# An antibody Fv against the tyrosine loop of a CdiI immunity domain

A lone loop tyrosine, set between an isoleucine and a phenylalanine and just past two aspartates, is the most distinctive residue of this site. It belongs to a CdiI immunity protein domain-containing protein from Alphaproteobacteria, of which the sequence here may be a single domain. A second loop and several stretches of helix complete the site.

Target sequence: MRASPEFLKFGRWFMQDISGGAPTLDEMYDFVLNLFRGEERVRLRQFIDRALREASDETLKGLWKETDADIYFPTAQDLRAFLTGARDRL

Starting Fv: VH: EVQLVESGGGLVQPGGSLRLSCVASGLSIDGKTFSWVRQAPGKGLEWVSAISNINDKTYYSDSVKGRFTISRDSSMNTLYLQMDSLRVEDTAVYFCARIVFSLDFFGIVFKPFFEYWGQGTLVTVSS VL: QSVVTQPPSVSAAPGQKVTISCSGGSFNDDDHYVSWYQQLPGTAPKLLIYDSSKRYSGIPDRFSGSKSGTSATLDITGLQTGDEADYYCGTSDKSTSEDVFGGGTKLTVL

Folding the sequences together gives this model.
């Protein structure tokens, strides 16, 4: 399974203030997910949903690594919970 | 392969200025968090400055605040540290480093760490 | 101002285990974490451990980290002569959100 263009865009736009006073996770979801409209939003949701159903833990970590995001998930469980939160908002 | 290469170090008198550069390869610096960390001869690591992935917000340790300026030029894939009003105690090897954040999703905390480091450039401040 | 404390030196024979501690008065159990860095002589630091206990990619499992209360440890087992280095813990100062390093620990393999 390879990261879709929408998933790459999704991961690359997640941002975090170094001070630790950054927006809540919900605010970060709102910022990033509101960049996706119409068919692009549908394709993103479909990709995340498929990845959660079908990808192994290693495959899923690989997909996230493809995004080159600043955010690192210590466990696949953390990553799955994060992606579930994103899908449920789409 | 990610590589960070610092340059611009050298010998300068107290009160002088230098600009350090950090050129990245294998990694775009645009929208990412980077830091300068220094090490005085025979001493430990000291955090100096950071530039955030959010709106290029900048941070400085108290020891350099008002004298040093961190910036980036995404078109050159280069991070800078402008050092003004240099003091003898600024003598050190200066490293640039990429910061990433570990997210404990269930703990709701973002935890920074220094993933990639350059090899450093020496700044000597001496009369 | 936060002070992050490490022992200045530790030593052990090849094949043995050492433990390097990291502690500070600004640690908070719920919000606190450490990272560990190896600096071989004349080189840049290299990430070993992040999030107190997670090994970075490519780091052998003879390096391990843990955290308890306001203290963190780096354990190195099966010591090799190539492990002689300075070891630093890093954390954030909760009052300023600035990064802070411990004073470093010199490991000698005798």
């Amino acid at each position: 399974m390879r990261a879709s263009p929408e998933f790459l865009k999704f991961g690359r736009w997640f941002m975090q203030d170094i001070s630790g006073g950054a927006p809540t996770l919900d605010e970060m979801y709102d910022f990033v997910l509101n960049l996706f409209r119409g068919e692009e939003r549908v394709r993103l949701r479909q990709f995340i949903d498929r990845a959660l159903r079908e990808a192994s833990d290693e495959t899923l970590k690989g997909l996230w690594k493809e995004t080159d995001a600043d955010i690192y998930f210590p466990t696949a469980q953390d990553l799955r919970a994060f992606l579930t939160g994103a899908r449920d908002r789409l | 392969e990610v590589q960070l290469v610092e340059s611009g170090g050298g010998l300068v008198q107290p009160g002088g200025s230098l600009r350090l550069s950090c050129v990245a390869s294998g990694l775009s610096i645009d929208g990412k968090t980077f830091s300068w960390v220094r090490q005085a001869p025979g001493k430990g690591l000291e955090w100096v400055s950071a530039i955030s992935n959010i709106n290029d917000k900048t941070y400085y340790s108290d020891s350099v605040k008002g004298r040093f300026t961190i910036s980036r030029d995404s078109s050159m894939n280069t991070l800078y540290l402008q050092m003004d009003s240099l003091r003898v105690e600024d003598t050190a090897v200066y490293f640039c480093a990429r910061i990433v954040f570990s997210l404990d999703f269930f703990g709701i905390v973002f935890k920074p760490f220094f993933e990639y480091w350059g090899q450093g450039t020496l700044v000597t401040v001496s009369s | 101002q936060s002070v992050v404390t490490q022992p200045p030196s530790v030593s052990a024979a090849p094949g043995q285990k050492v433990t390097i501690s990291c502690s500070g008065g600004s640690f908070n159990d719920d919000d606190h974490y450490v990272s560990w860095y190896q600096q071989l002589p004349g080189t840049a630091p290299k990430l070993l451990i992040y999030d107190s206990s997670k090994r970075y990619s490519g780091i052998p499992d003879r390096f391990s980290g843990s955290k308890s209360g306001t203290s963190a440890t780096l354990d190195i087992t099966g010591l090799q002569t190539g492990d002689e280095a300075d070891y630093y813990c890093g954390t954030s100062d909760k009052s300023t959100s600035e990064d802070v390093f411990g004073g470093g620990t010199k490991l000698t393999v005798l």

Every structure and every effect on binding described here came from a predictive model's assessment of the interface, and none was measured. Binder residues carry H: for the heavy chain or L: for the light chain, while target residues, such as that tyrosine, Y72, have no prefix. Numbering runs sequentially along each chain and follows no antibody scheme.

Each trial was built on the current lead and compared with it. The first lead was the starting Fv, which the model could not place on the target with confidence.

## The heavy-chain loops

Trial 1 made the edit H:S102H in CDR-H3, and it was predicted to be harmful. A small hydroxyl side chain gave way to a bulkier imidazole ring. Neither version had a dependable pose, so no contact could explain the result, and the edit was dropped.

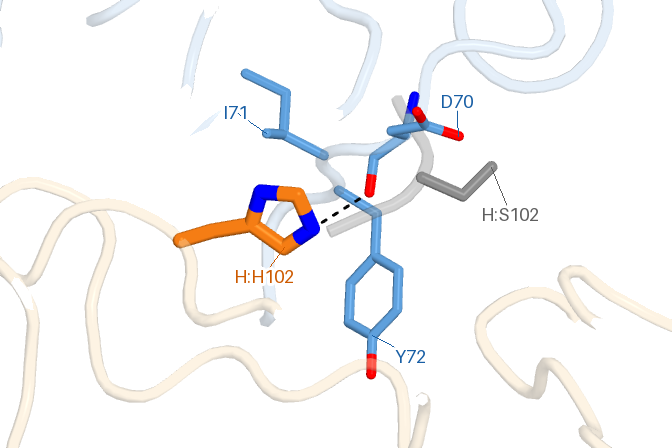
H:S102H near target D70, I71 and Y72, with the old binder laid onto the new pose; in the close-ups the old side chain is gray, the new one orange and the target's residues blue. Dashes in these pictures mark polar contacts in a single prediction; the discussion ignores those that don't recur across predictions.

Trial 2, H:Y59H in CDR-H2, was predicted to be harmless, though no help either. Histidine kept an aromatic ring while making it smaller and more polar. The binder's placement remained uncertain, and the current lead kept its tyrosine.

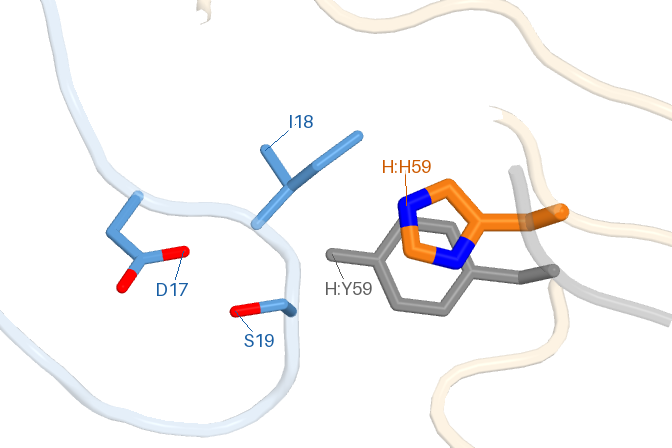
H:Y59H with target D17, I18 and S19.

Trial 3 paired H:S102T with H:L103D and scored below the current lead. The first edit added a methyl group, and the second put a charge in place of a hydrophobic side chain at the next position in CDR-H3. Aspartate is costly to bury, but without a reliable pose that was only a possible cause. Neither edit was kept.

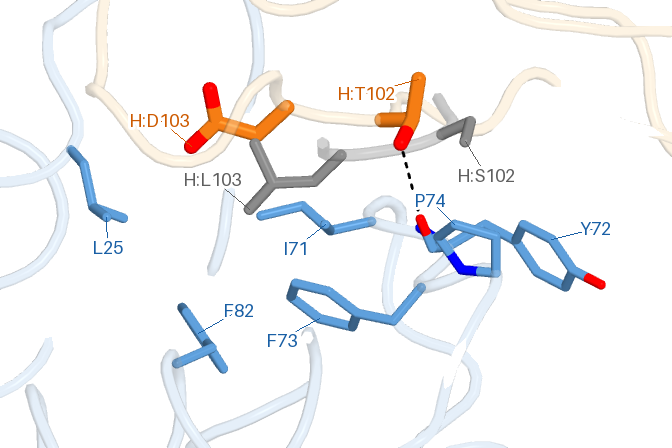
H:L103D and H:S102T with target L25, I71, Y72, F73, P74 and F82.

Trial 4 combined H:G31T, H:Y59Q, H:F101G and L:D51E, and the result was less likely to bind, by the model. Across CDR-H1, CDR-H2, CDR-H3 and CDR-L2, the set removed two aromatic rings, moved backbone flexibility from one loop to another and lengthened an acid. There were still no trustworthy contacts to separate these effects, and the set was discarded.

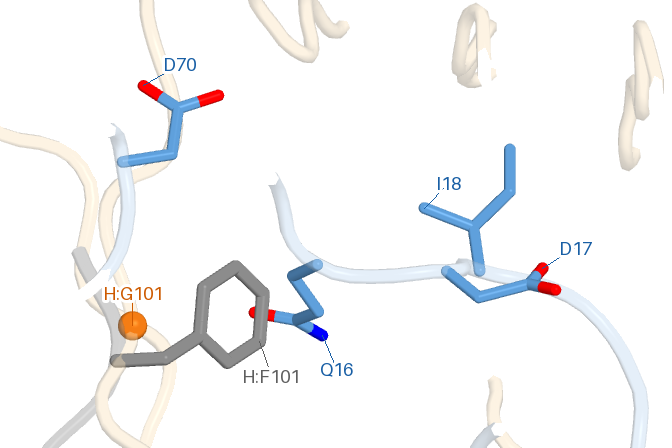
H:F101G with target Q16, D17, I18 and D70.

In trial 5, H:R98I and H:F113R were together predicted to be harmful. They took an arginine from one end of CDR-H3 and put another in place of a ring near the opposite end. Net charge was unchanged, so its location or the lost ring may have mattered, but no clear pose emerged to show which. The starting Fv remained the current lead.

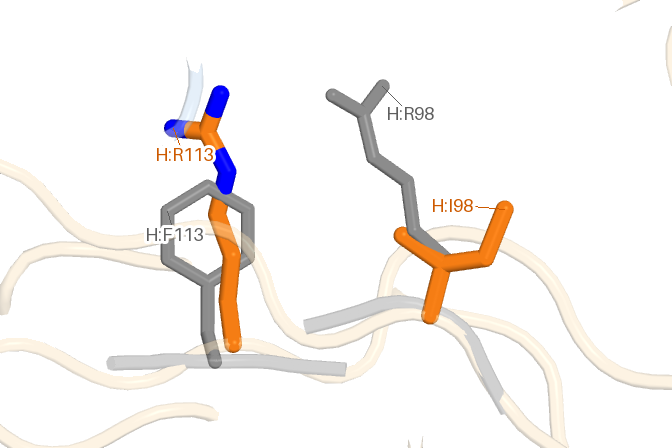
H:R98I and H:F113R, with the old binder laid onto the new pose and no target residue close enough to be drawn.

Trial 6 introduced H:N53K in CDR-H2 and H:F105W in CDR-H3, and it scored below the current lead. A short neutral amide became a long cation, and a phenyl ring became a larger indole. With the complex still unresolved, neither edit could be blamed, and both were left behind.

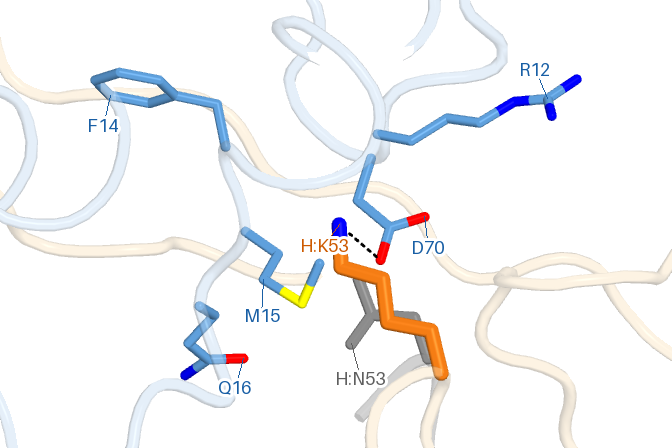
H:N53K near target R12, F14, M15, Q16 and D70, with the old binder laid onto the new pose.

## The edges of the site

Trial 7 made H:K32R in CDR-H1 and H:N55R in CDR-H2, and the modelled interface improved. The binder now had a confident pose. H:R32 packed against D68 and D70 and hydrogen-bonded to the backbone of T67 and D68, although it also lay near the like charge of R12. H:R55 rested against F31.

Arginine's flat guanidinium group can donate hydrogen bonds in more directions than lysine's amine, which plausibly suited this acidic loop and its backbone carbonyls. It can also lie against an aromatic ring such as F31. The edits were not tested separately, and both entered the current lead.

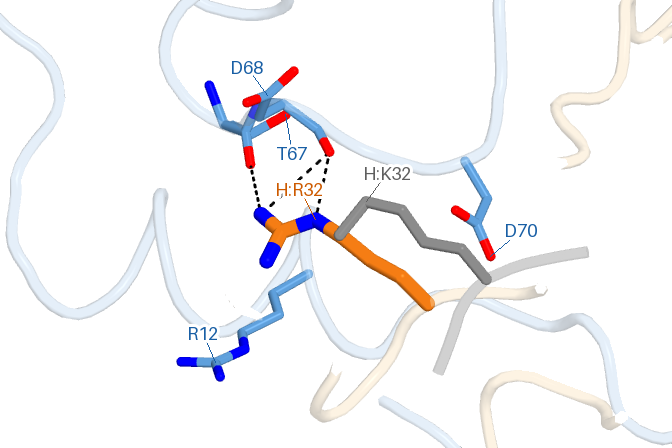
H:K32R with target R12, T67, D68 and D70.

Trial 8, L:K54Y in CDR-L2, was predicted to be helpful. The lysine had made no consistent contact with the target, whereas the tyrosine packed against P74. Aromatic faces pair well with proline rings, and this new contact probably outweighed the loss of packing between H:D30 and W13 elsewhere. Because the edit was made alone, the gain could be assigned to it, and it was carried forward.

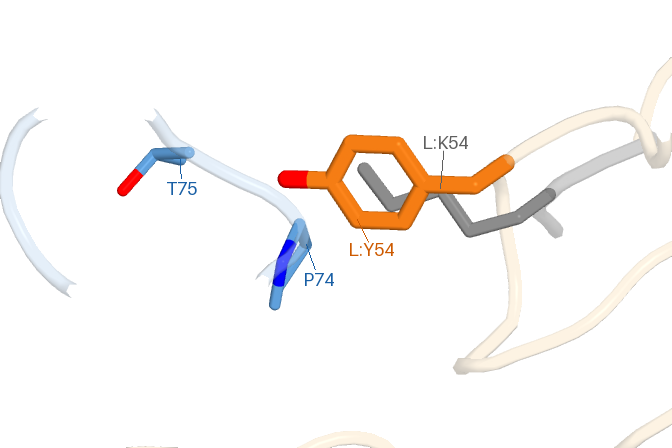
L:K54Y with target P74 and T75.

## CDR-H3 and the loop around Y72

With H:F113W in trial 9, the modelled interface deteriorated. The tryptophan packed against Y72 just as the phenylalanine had, but its neighbours suffered. H:V100 no longer touched Y72, and H:E115 lost both its packing and its hydrogen bond to that residue. The larger ring seems to have disturbed a group of side chains that shared the tyrosine, so H:F113 stayed.

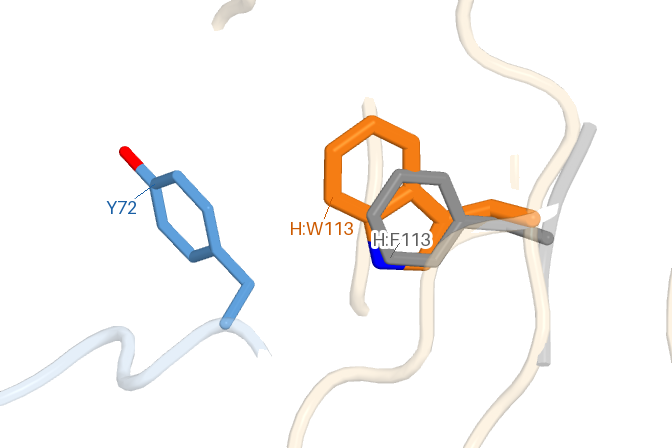
H:F113W with target Y72.

Trial 10 brought together H:R98T, H:F105Y, H:E115A and L:S95P, and it scored far below the current lead. The confident pose disappeared. Before the edits, H:R98 had formed a salt bridge with D70 and hydrogen bonds to the backbone of D68 and A69, while H:E115 had hydrogen-bonded to Y72 and packed against it. H:F105 had lain against L25, D78, A81 and F82, and L:S95, in CDR-L3, had no lasting contact.

Threonine and alanine could not reproduce the reach or charge of the residues they replaced, so the loss of polar anchors at both ends of CDR-H3 was a reasonable suspect. The added hydroxyl or the proline's backbone constraint might also have contributed. None of these edits was retained.

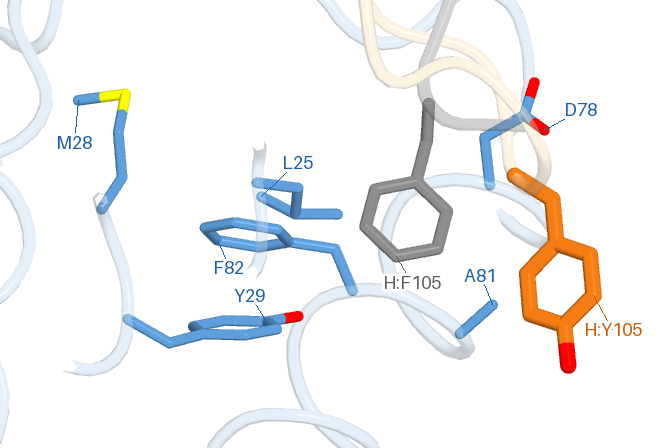
H:F105Y with target L25, M28, Y29, D78, A81 and F82.

Trial 11, H:F101N with H:L103Y, was less likely to bind, by the model. H:F101 had packed against Q16, I18, D70 and I71, but the asparagine kept only Q16. H:Y103 touched I71 and F73, as the leucine had. The main-chain hydrogen bonds survived, from position H:101 to D70 and Y72 and from H:103 to Y72.

Backbone pairing therefore did not appear sufficient to maintain the interface. The lost ring at H:101 was the most visible cost, although a hydroxyl near hydrophobic residues at H:103 could also have hurt. The current lead was unchanged.

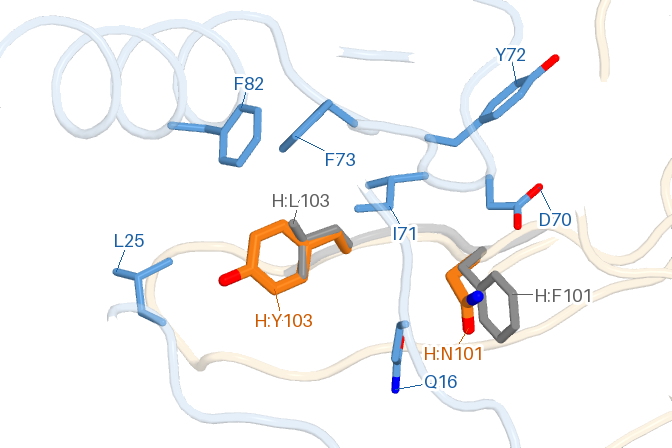
H:L103Y and H:F101N with target Q16, L25, D70, I71, Y72, F73 and F82.

Trial 12 made H:I99T in CDR-H3 and L:D31G in CDR-L1, a pair predicted to be helpful. The edited residues' own contacts did not explain it: H:99 only grazed D70 in either form, and L:31 had no steady partner on the target.

The differences lay elsewhere. H:N53 and H:R98 gained packing against D70, and H:Y116 gained a hydrogen bond to K65, while H:F101 lost touch with I71 and L:S97 with S19. An indirect adjustment of the loops was a possible cause, and both edits were carried forward.

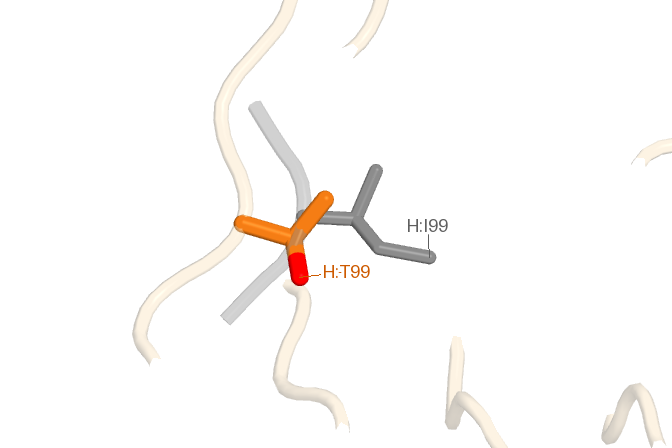
H:I99T, with no target residue close enough to be drawn.

## The hydrophobic patch and the neighbouring loops

Trial 13 paired H:L103F with H:I108V, both in CDR-H3, and scored above the current lead. The phenylalanine preserved the leucine's packing against I71 and F73 and its backbone bond to Y72, and it also reached L25. H:I108 had previously packed against L25, whereas the shorter valine only brushed P23 and M28.

In effect, L25 passed from one binder residue to another. A larger nonpolar ring plausibly filled this hydrophobic patch better, perhaps using room freed by the valine. The tyrosine tried earlier at H:103 had not gained L25, but it came with a different companion edit, so the comparison did not isolate its hydroxyl. Both edits joined the current lead.

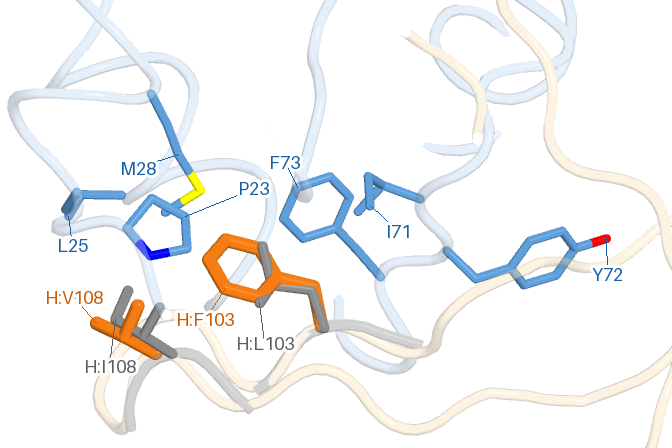
H:L103F and H:I108V with target P23, L25, M28, I71, Y72 and F73.

Trial 14 combined H:N53Q, H:V100G, H:F101Y and H:E115D, and the design was more likely to bind, by the model. Like the asparagine before it, H:Q53 touched M15 and hydrogen-bonded to D70, though it no longer packed against D70. With its extra methylene, it also packed against D17 and bonded to the backbone of Q16 and D17, linking the two target loops. H:Y101 kept the main-chain pairing and the packing against Q16 and D70, and it recovered I71.

There were costs. H:G100 gave up most of the valine's contact with D70 and Y72, and the shorter H:D115 held on to Y72 but lost the salt bridge with K65. In CDR-H1, H:R32 gained packing and a salt bridge with D70 and exchanged its bond to the T67 backbone for one to the R12 backbone. H:L27 left D68, and H:D30 lost its salt bridge with R12. The richer network around D70 and the Q16 loop may have outweighed these losses, but no single edit could take the credit. All were kept.

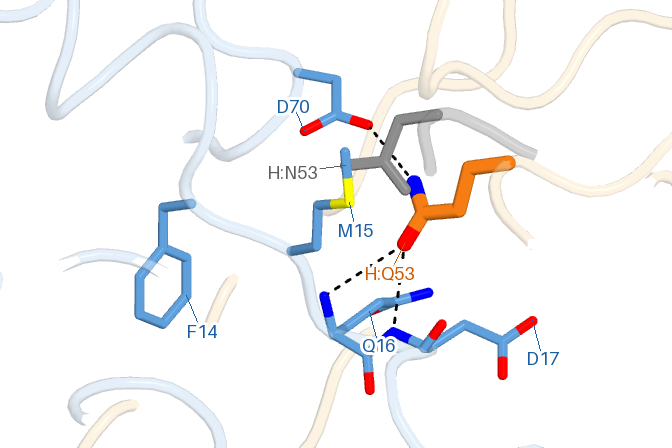
H:N53Q with target F14, M15, Q16, D17 and D70.

Trial 15, H:F105Y with L:N28G, scored about level with the current lead. The tyrosine packed against L25, D78, A81 and F82, as the phenylalanine had, but the hydrogen bond from its backbone to D78 was gone. L:28, in CDR-L1, had no regular target contact before or after. The patch thus appeared to tolerate a hydroxyl here, which suggested that H:F105Y was not the main cause of the collapse in trial 10. Neither edit was adopted.

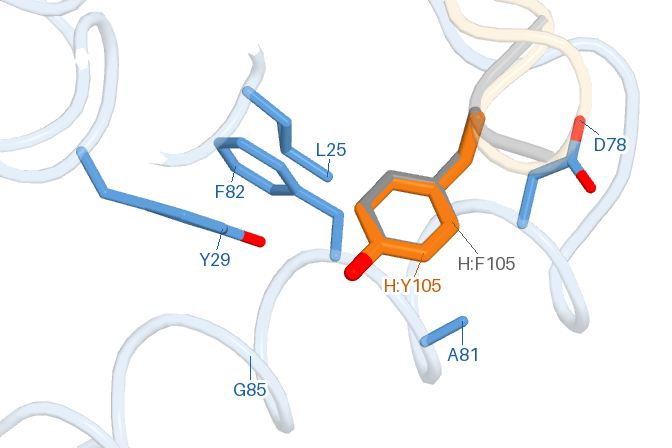
H:F105Y with target L25, Y29, D78, A81, F82 and G85.

## The whole interface

The best design overall came from trial 14. It scored far above the starting Fv and had a confidently predicted interface. It carried H:K32R, H:N53Q, H:N55R, H:I99T, H:V100G, H:F101Y, H:L103F, H:I108V, H:E115D, L:D31G and L:K54Y.

Final Fv: VH: EVQLVESGGGLVQPGGSLRLSCVASGLSIDGRTFSWVRQAPGKGLEWVSAISQIRDKTYYSDSVKGRFTISRDSSMNTLYLQMDSLRVEDTAVYFCARTGYSFDFFGVVFKPFFDYWGQGTLVTVSS VL: QSVVTQPPSVSAAPGQKVTISCSGGSFNDDGHYVSWYQQLPGTAPKLLIYDSSYRYSGIPDRFSGSKSGTSATLDITGLQTGDEADYYCGTSDKSTSEDVFGGGTKLTVL

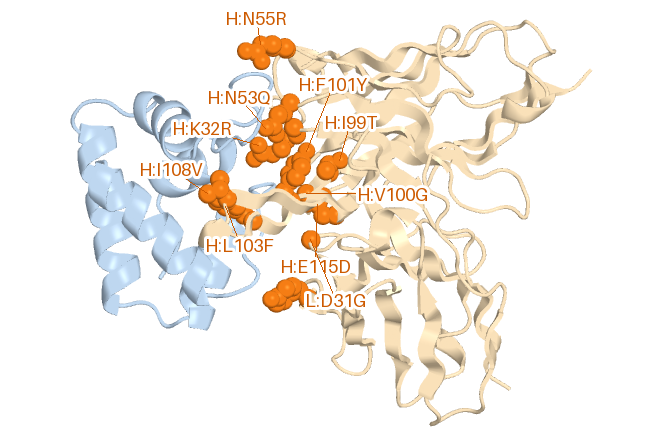
The final complex, with the target pale blue, the binder pale orange and the side chains that differ from the start shown as orange spheres.

## What this target wants

The predictions favored a CDR-H3 that paired its backbone with D70 and Y72 and added aromatic side chains to that pairing. These were tyrosine at H:101, against Q16, D70 and I71, and phenylalanine at H:103, against I71, F73 and F82. H:F105 covered the helical patch of L25, D78, A81 and F82, where tyrosine also appeared acceptable. H:F106 and H:F110 extended the packing to Q77 and M28, though neither was varied.

Y72 itself was enclosed by H:F113, L:Y50 and L:Y56, with an acid at H:115 accepting its hydrogen bond. Nearby, the model preferred tyrosine to lysine at L:54, against P74. Around D70, the favored designs had long hydrogen-bond donors: arginine at H:32 and H:98, and glutamine at H:53. H:R55 ended up against S19 instead of F31, so its role was less settled.

The clearest thing to avoid, by the predictions, was tryptophan at H:113, where added bulk came at the expense of neighbouring contacts. Removing the ring at H:101, putting an acid at H:103, replacing H:R98 or stripping the acid from H:115 also accompanied poorer predictions, although each was tried only alongside other edits.